Nanobody variants against monooxygenase YcnE

The target was monooxygenase YcnE from Methanimicrococcus, and the sequence used may represent one domain of the protein. The site combined a helical face with neighbouring strands and the loops between them.

Target sequence: MLIVNAVIKIKPGTEKEFLEKVQPLITASRKDEGCLSYALFKSTEEENSFMMIEQWENPEMLEKHSQQPHYLKFGEDAGPLMAAELSIQAYPVAD

Starting nanobody (VHH): DVQLVESGGGLVQAGGSLRLSCAASGFTVSDYFMYWGRQAPGKGREWVSFISDGEGDPAYASSVKGRFTISRDNAKNTLYLQMNNLKPEDTALYYCAKLDFGGGLLSFSWGQGTQVTVSS

Predicted complex (target, then binder):
Amino acid sequence: MLIVNAVIKIKPGTEKEFLEKVQPLITASRKDEGCLSYALFKSTEEENSFMMIEQWENPEMLEKHSQQPHYLKFGEDAGPLMAAELSIQAYPVAD
Amino acid sequence: DVQLVESGGGLVQAGGSLRLSCAASGFTVSDYFMYWGRQAPGKGREWVSFISDGEGDPAYASSVKGRFTISRDNAKNTLYLQMNNLKPEDTALYYCAKLDFGGGLLSFSWGQGTQVTVSS
């Protein structure tokens, strides 16, 4: 099992559009093979800051996810809204 | 360019051992999440073991846990898979892979693989 944390920082004033663009990604990603969880969290202390917290069965399932149309489309749609590059970290977990 | 070259495969009798090597160039193995996968003829790919870019514990698929050990040698820039007590069901093409989580999107690189054949 693999935990993935993706830090997302968006431009001020773009939250409504970001939340609209990210929802199809979340819905479709939860149906991807090997996805155990996929949830977006908003920072309570830093404005325009979010984290996607994901759990995947193994690295091959995560690789397949990165090639899906919904993942690639989100990259295109959200790119103009980003204040910084995504920061993604992955951690192996015994399970 | 990133390159991964697997070696150390071969024919071995059941109960035997092999050590696979994955020689890397174009990047430093200790900086990245690395893993071994395998693919038996006519079957899908399955993961075998992975190791983080830090000091975290490696992980193993249940079918190989206790028999296989992943490691790396930073001086040789090489990832290893020690395979003990081999079984016929371990017969597969074994490949290593590099995961890059920096720069905003997932990036995957893997080698051509090395064949392991376990006879009864």

Residues were numbered sequentially along each chain, not by an antibody scheme. Every structure was predicted and every binding outcome inferred from those predictions; nothing was measured.

In the starting model, the binder's CDR1 and CDR2 lay over target Leu2, Pro59 and Pro92, while CDR3 reached target Leu62, Glu63, Ser66, Tyr71 and Ile88. From the binder's framework, Trp47 rested on target Asn58 and Pro59, and Arg45 and Trp110 both met target Glu63, the arginine through a salt bridge. Each mutant was made from, and compared with, the best design at that point, called the parent.

1. Probably, A59I left the binder holding the target about as tightly as before. This CDR2 position rested on target Pro92 with either alanine or isoleucine. The larger side chain found no additional partner, and the starting design remained the parent.

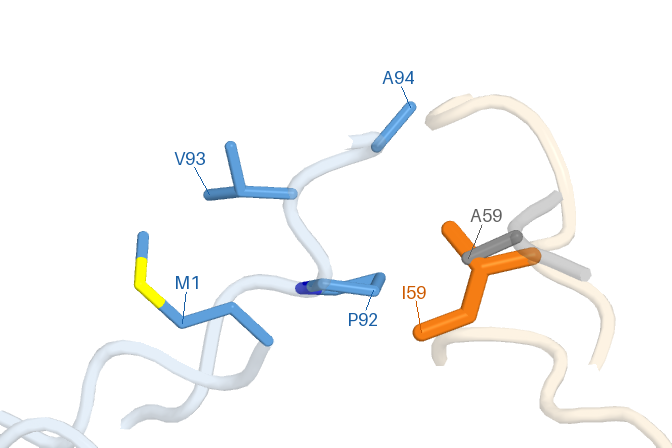
A59I is shown near target Met1, Pro92 and Val93, with the old side chain in gray, the new one in orange and target residues in blue. These views use one predicted model apiece and draw its polar contacts as dashes; only those that persist from model to model count as bonds in the text.

2. The interaction between the target and the F108I mutant was predicted to suffer. In the parent, Phe108 of CDR3 lay against Leu62 and Glu63 on a target helix. The mutant could not be placed with confidence, so its contacts were unknown. A shorter, branched side chain may have failed to cover the surface that the ring did. Phe108 was kept.

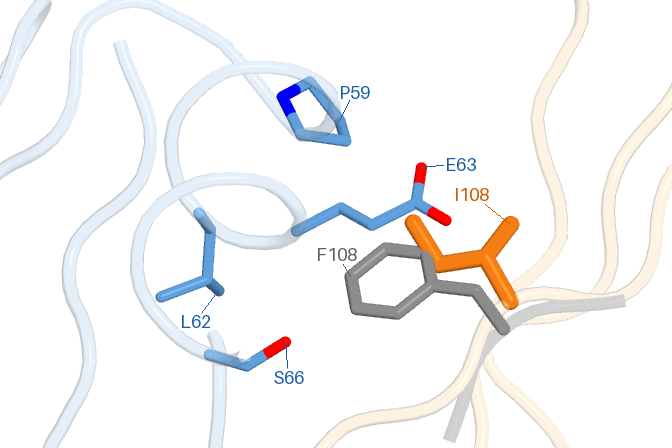
F108I is shown beside target Pro59, Leu62, Glu63 and Ser66.

3. F50N + L106F was computed against the parent, and the outcome was negative for binding. Phe50 in CDR2 had covered target Leu2, Pro59 and Pro92, and Leu106 in CDR3 had met target Leu62 and Ser66. No reliable complex emerged for the mutant. Asparagine may have suited the nonpolar patch poorly, or phenylalanine may have crowded the helix, but the effects could not be separated. Both swaps were dropped.

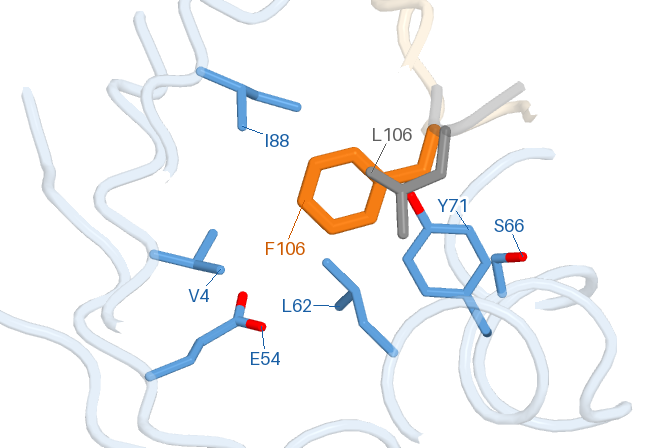
L106F is shown among target Leu62, Ser66, Tyr71 and Ile88.

4. Given Y35N, the model expected essentially unaltered binding. Tyr35 in CDR1 touched target Pro59, and the smaller asparagine did too. The aromatic ring therefore seemed dispensable in this background, though removing it brought no advantage. The parent kept its tyrosine.

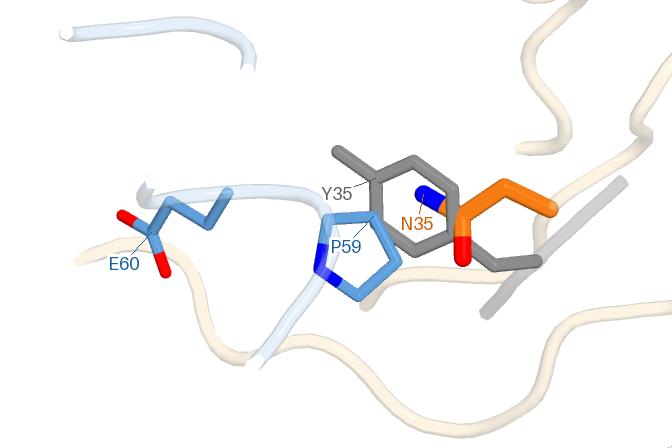
Y35N is shown next to target Pro59 and Glu60.

5. According to the structural model, G104I greatly increased binding to the target. Gly104 in CDR3 had only grazed target Tyr71 and Leu86. Isoleucine settled against target Gly75, Gly79 and Met82, and the binder's neighbouring Gly103 gained a backbone-to-backbone hydrogen bond with target Leu86. Glycines leave shallow hollows on a helix, and filling these with a nonpolar side chain plausibly buried surface and steadied the loop. This mutant became the parent.

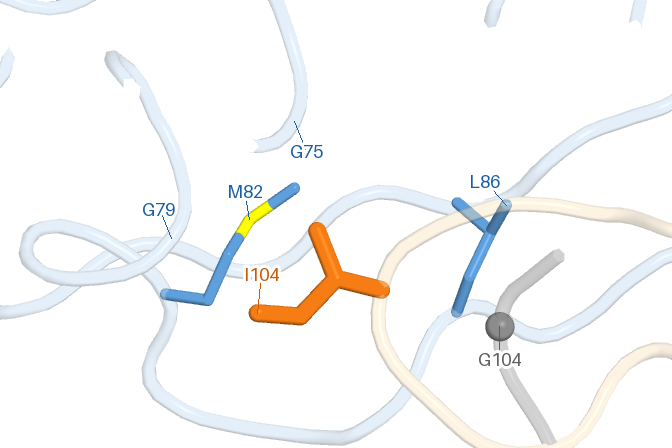
G104I is shown with target Gly75, Gly79, Met82 and Leu86.

6. Next to the parent, the L105V + L106I mutant was predicted to bind worse. In CDR3, Leu105 had spanned target Tyr71, Leu72 and Gly75, whereas valine reached only Tyr71. Ile106 preserved its predecessor's contacts, including a hydrogen bond from its backbone to target Tyr71. Elsewhere, binder Tyr35 and Tyr95 lost their contacts with target Glu60. The shorter reach at 105 was a likely contributor, though it was not isolated. Neither swap was kept.

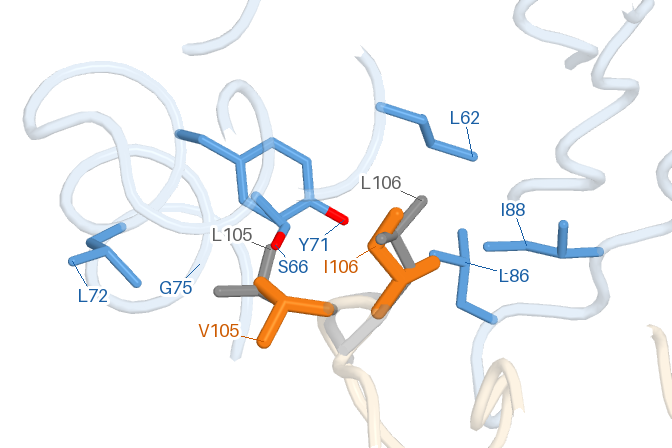
L105V + L106I is shown against target Leu62, Tyr71, Leu72, Gly75 and Ile88.

7. In all likelihood, S52W + L105W left the modelled binder holding the target far less tightly. Ser52 in CDR2 had sat against target Tyr91, and binder Leu105 against the helix carrying target Tyr71. With both tryptophans present, the model gave no dependable arrangement. Either large ring may have exceeded the available space, and the parent stood.

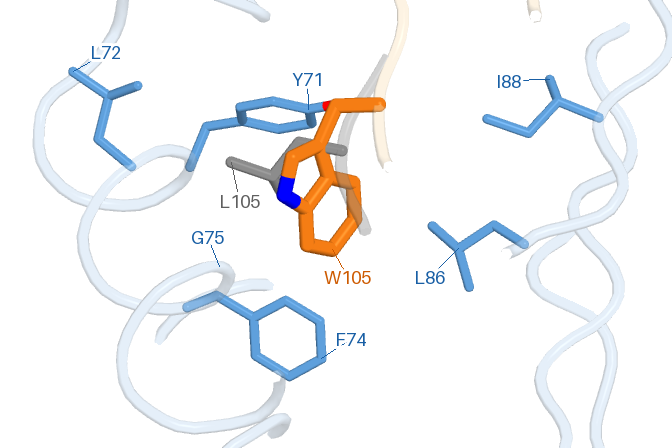
L105W is shown near target Tyr71, Leu72, Phe74 and Gly75.

8. The predicted interaction between the target and the F50Y + I104E mutant suffered badly. Tyr50 in CDR2 retained the phenylalanine's packing and added a hydrogen bond to the backbone of target Met1. Glu104 in CDR3, however, lost target Met82 and only skimmed Gly75, Gly79 and Leu86. The bond from binder Gly103 to target Leu86 also disappeared. A charge facing a nonpolar hollow seemed the likelier cause, although the swaps were only assessed together. Both were discarded.

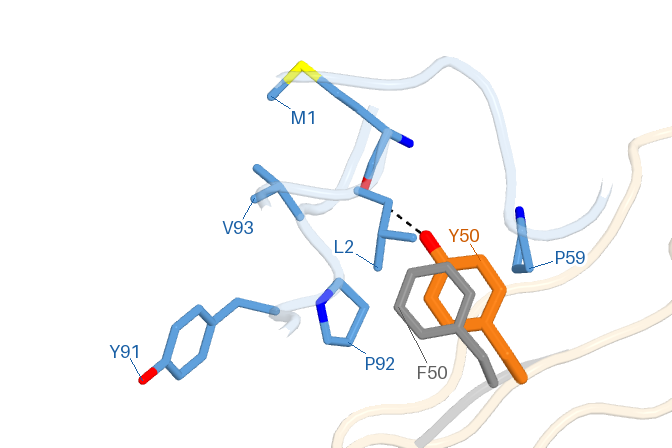
F50Y is shown with target Met1, Leu2, Pro59 and Pro92.

9. Computed against the parent, L105H came out strongly negative for binding. The CDR3 leucine had lain across target Tyr71, Leu72 and Gly75, and the histidine mutant had no trustworthy placement. This single swap pointed directly to position 105, where a flat, polar ring was presumably a poor substitute for an aliphatic side chain. Leu105 stayed.

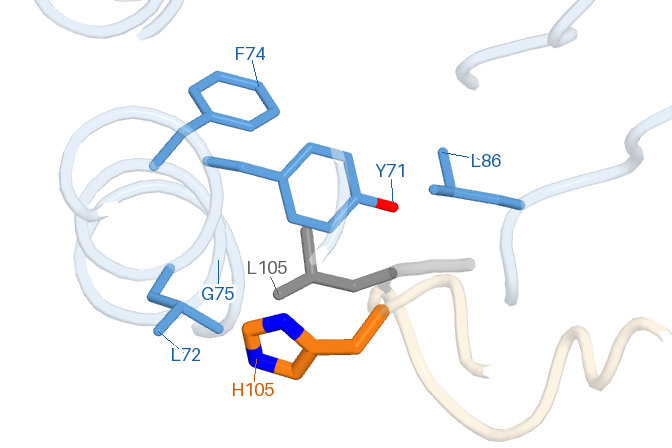
L105H is shown beside target Tyr71, Leu72, Gly75 and Leu86.

10. Given F108I, now in the parent carrying Ile104, the model expected greatly diminished binding. Binder Phe108 had still rested on target Leu62 and Glu63, and its replacement again left the complex unresolved. The extra packing elsewhere in CDR3 apparently could not compensate for this ring, so the swap was set aside.

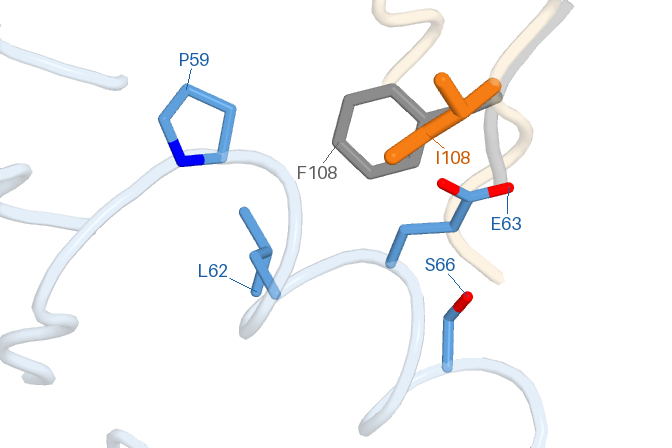
F108I is shown near target Pro59, Leu62, Glu63 and Ser66.

11. According to the structural model, L106T + F108N sharply decreased binding. In the parent, Leu106 nestled among target Leu62, Ser66, Tyr71 and Ile88, while binder Phe108 also covered target Leu62. The mutant's position was too uncertain for contacts to be assigned. Two smaller, more polar side chains probably stripped CDR3 of much of its hydrophobic footing, though the share of each was unknown. Neither went forward.

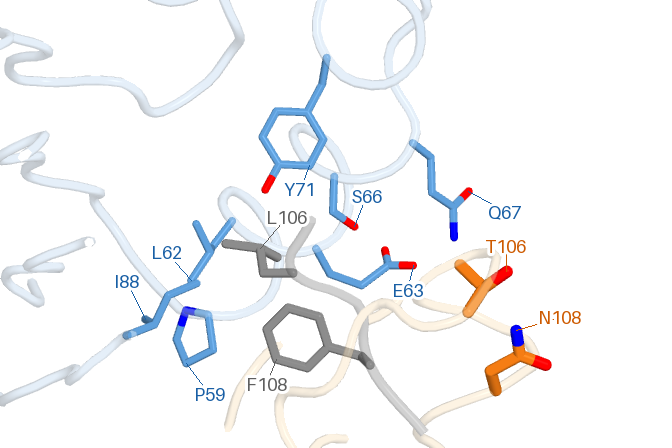
L106T + F108N is shown laid onto the parent's pose, with target Leu62, Glu63, Ser66, Tyr71 and Ile88.

12. Compared with the parent, the L105T mutant was predicted to bind far worse. Threonine gave up the leucine's packing on target Tyr71, Leu72 and Gly75 and merely brushed Ser66 and Tyr71. The binder shifted, picking up contacts with target Pro59, Ala90 and Pro92, while its Phe33 left target Leu2 and Pro59 and its Trp47 left target Asn58. Leu105 thus appeared to help seat the whole nanobody, and it was retained.

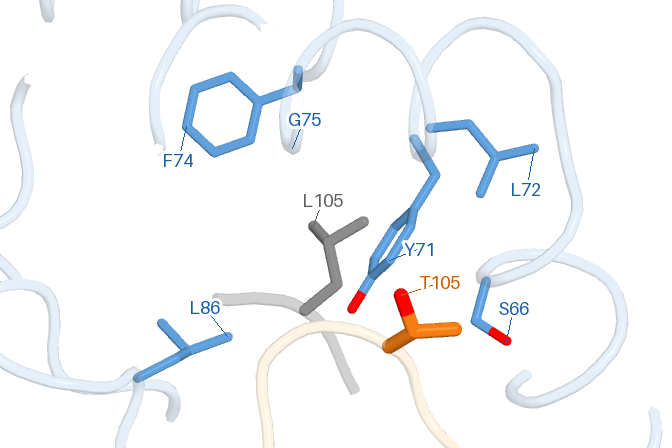
L105T is shown with target Ser66, Tyr71, Leu72 and Gly75.

13. Probably, S52L left the binder far less tightly bound, as judged by the model. Ser52 in CDR2 had touched target Tyr91, and leucine extended this to Ala90 and Pro92 along the same strand, while binder Ile104 lost target Gly79. These contacts did not readily explain so large a drop. The added bulk may have disturbed the fit against the strand. The serine was kept.

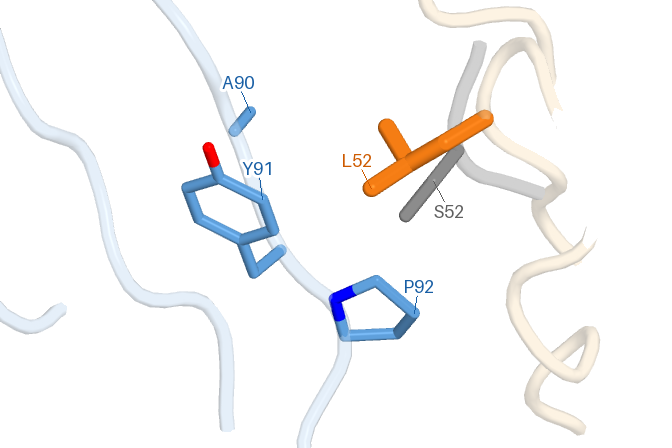
S52L is shown against target Ala90, Tyr91 and Pro92.

14. The interaction between the target and the D57N + S107T mutant was expected to suffer. In CDR2, Asn57 packed against target Pro92, which the aspartate had only approached. In CDR3, Thr107 lost the serine's faint contact with target Ser66. Binder Leu105, Leu106 and Tyr35 also came away from target Leu72, Ser66 and Glu60, respectively. Branching at 107 may have nudged the loop, but neither swap was examined alone. The parent was unchanged.

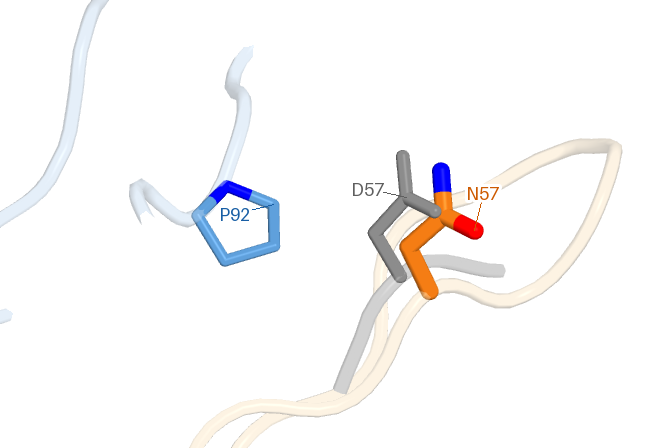
D57N is shown next to target Pro92.

15. D53A was computed against the parent, and the outcome was positive for binding. Asp53 in CDR2 had hardly reached target Tyr91, and alanine made no lasting contact, so direct contacts did not account for the gain. Removing a charge at the rim may have lowered the cost of shedding water, or changed the loop's preferred shape. The mutant, carrying D53A + G104I, became the parent.

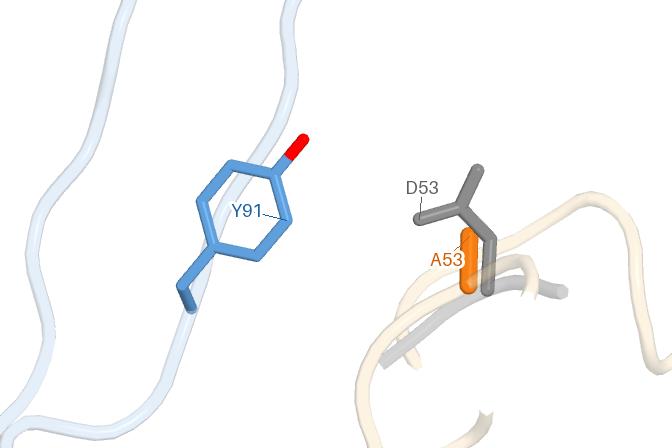
D53A is shown near target Tyr91.

16. Given F33K, the model expected severely diminished binding. Phe33 in CDR1 had covered a nonpolar patch formed by target Leu2, Pro59 and Ala90. No convincing complex was obtained with lysine, whose charged end would presumably have been costly to bury there. Phe33 remained.

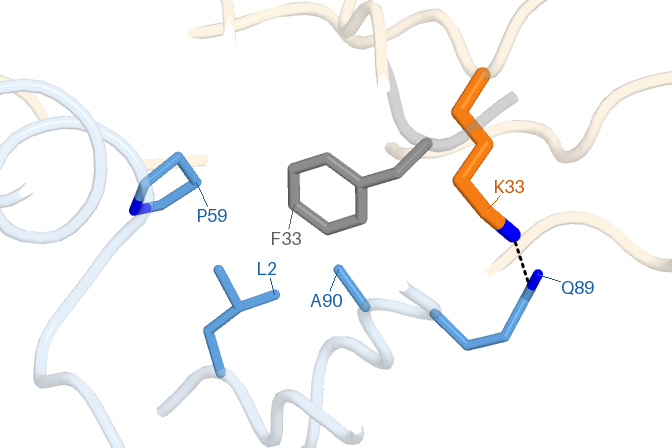
F33K is shown among target Leu2, Pro59, Gln89 and Ala90.

17. According to the structural model, F101V + G102N increased binding. In CDR3, Phe101 had leaned on target Ile88, whereas valine met target Leu86 and binder Leu99 took up the contact with Ile88. Asn102 made no stable contact, losing the glycine's backbone hydrogen bond to target Leu86, though binder Gly103 bonded to that backbone. Binder Leu106 gained target Leu62, while Ile104 lost target Gly79. The loop seemed to have repacked more favorably, with neither swap individually creditable. Both entered the parent.

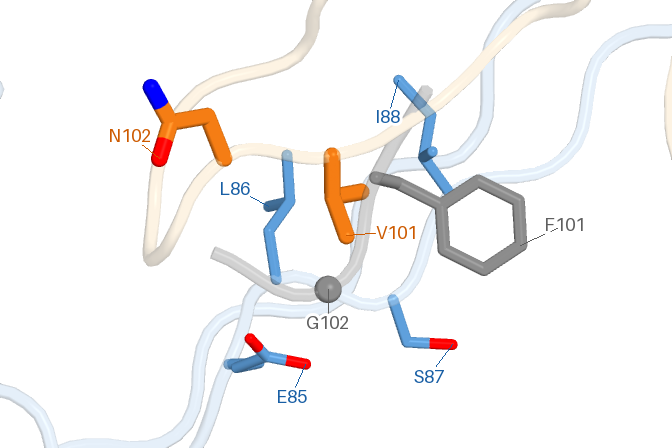
F101V + G102N is shown along target Glu85, Leu86, Ser87 and Ile88.

18. Next to the parent, the F33W + L99Y mutant was predicted to bind worse. Trp33 in CDR1 kept target Ala90 but traded Leu2 and Pro59 for Leu62 and Gln89, while Tyr99 in CDR3 stayed on target Ile88. Binder Phe50 and Ala59 gained strand contacts, but Tyr35 lost its hydrogen bond and packing with target Glu60, and binder Leu106 left target Ser66. The larger side chains may have tipped the binder away from the helix. Neither swap was adopted.

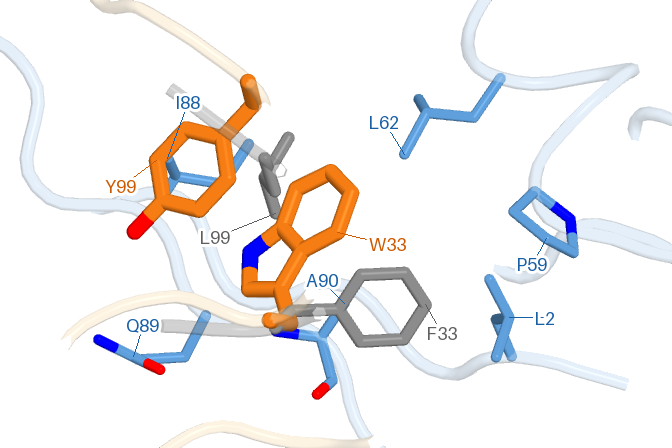
F33W + L99Y is shown with target Leu2, Pro59, Leu62, Ile88, Gln89 and Ala90.

The best design overall was mutant 17, carrying D53A + F101V + G102N + G104I, and it was predicted to bind far better than the start. Its interface was modelled with confidence.

Final nanobody: DVQLVESGGGLVQAGGSLRLSCAASGFTVSDYFMYWGRQAPGKGREWVSFISAGEGDPAYASSVKGRFTISRDNAKNTLYLQMNNLKPEDTALYYCAKLDVNGILLSFSWGQGTQVTVSS

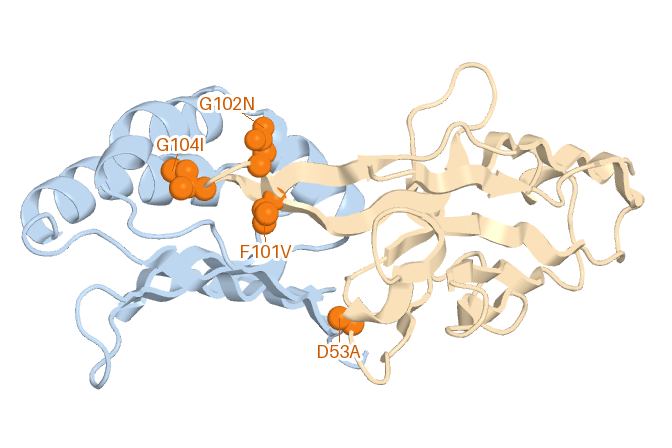
The whole final complex is shown with the target in pale blue, the binder in pale orange and the side chains that differ from the start as orange spheres.

Against this target, the predictions favored a closely fitted, hydrophobic CDR3. Binder position 104 was best served by isoleucine against target Phe74, Gly75, Ala78 and Met82. Leucine suited binder 105, over target Tyr71, Leu72 and Gly75, and phenylalanine suited binder 108, over target Leu62 and Glu63. Binder Leu106 bridged the helical face and target Ile88, though it was only varied alongside other swaps. Binder Leu99 and Val101 supplied aliphatic packing on target Ile88 and Leu86, beside the backbone hydrogen bond from binder Gly103.

Outside CDR3, the models favored phenylalanines at binder 33 and 50 over target Leu2 and Pro59, a small residue at 52, and alanine over aspartate at 53. Polar contacts completed the final interface: binder Arg45 formed salt bridges with target Glu60 and Glu63, binder Lys65 paired with target Asp95, and binder Tyr35 and Tyr95 hydrogen-bonded to target Glu60. Binder positions 35 and 59 each tolerated the swap tried in the starting design.

The predictions argued against charged or polar side chains on the nonpolar patches, against shortening binder Leu105 or Phe108, and against added bulk at 52, even where it touched more of the target.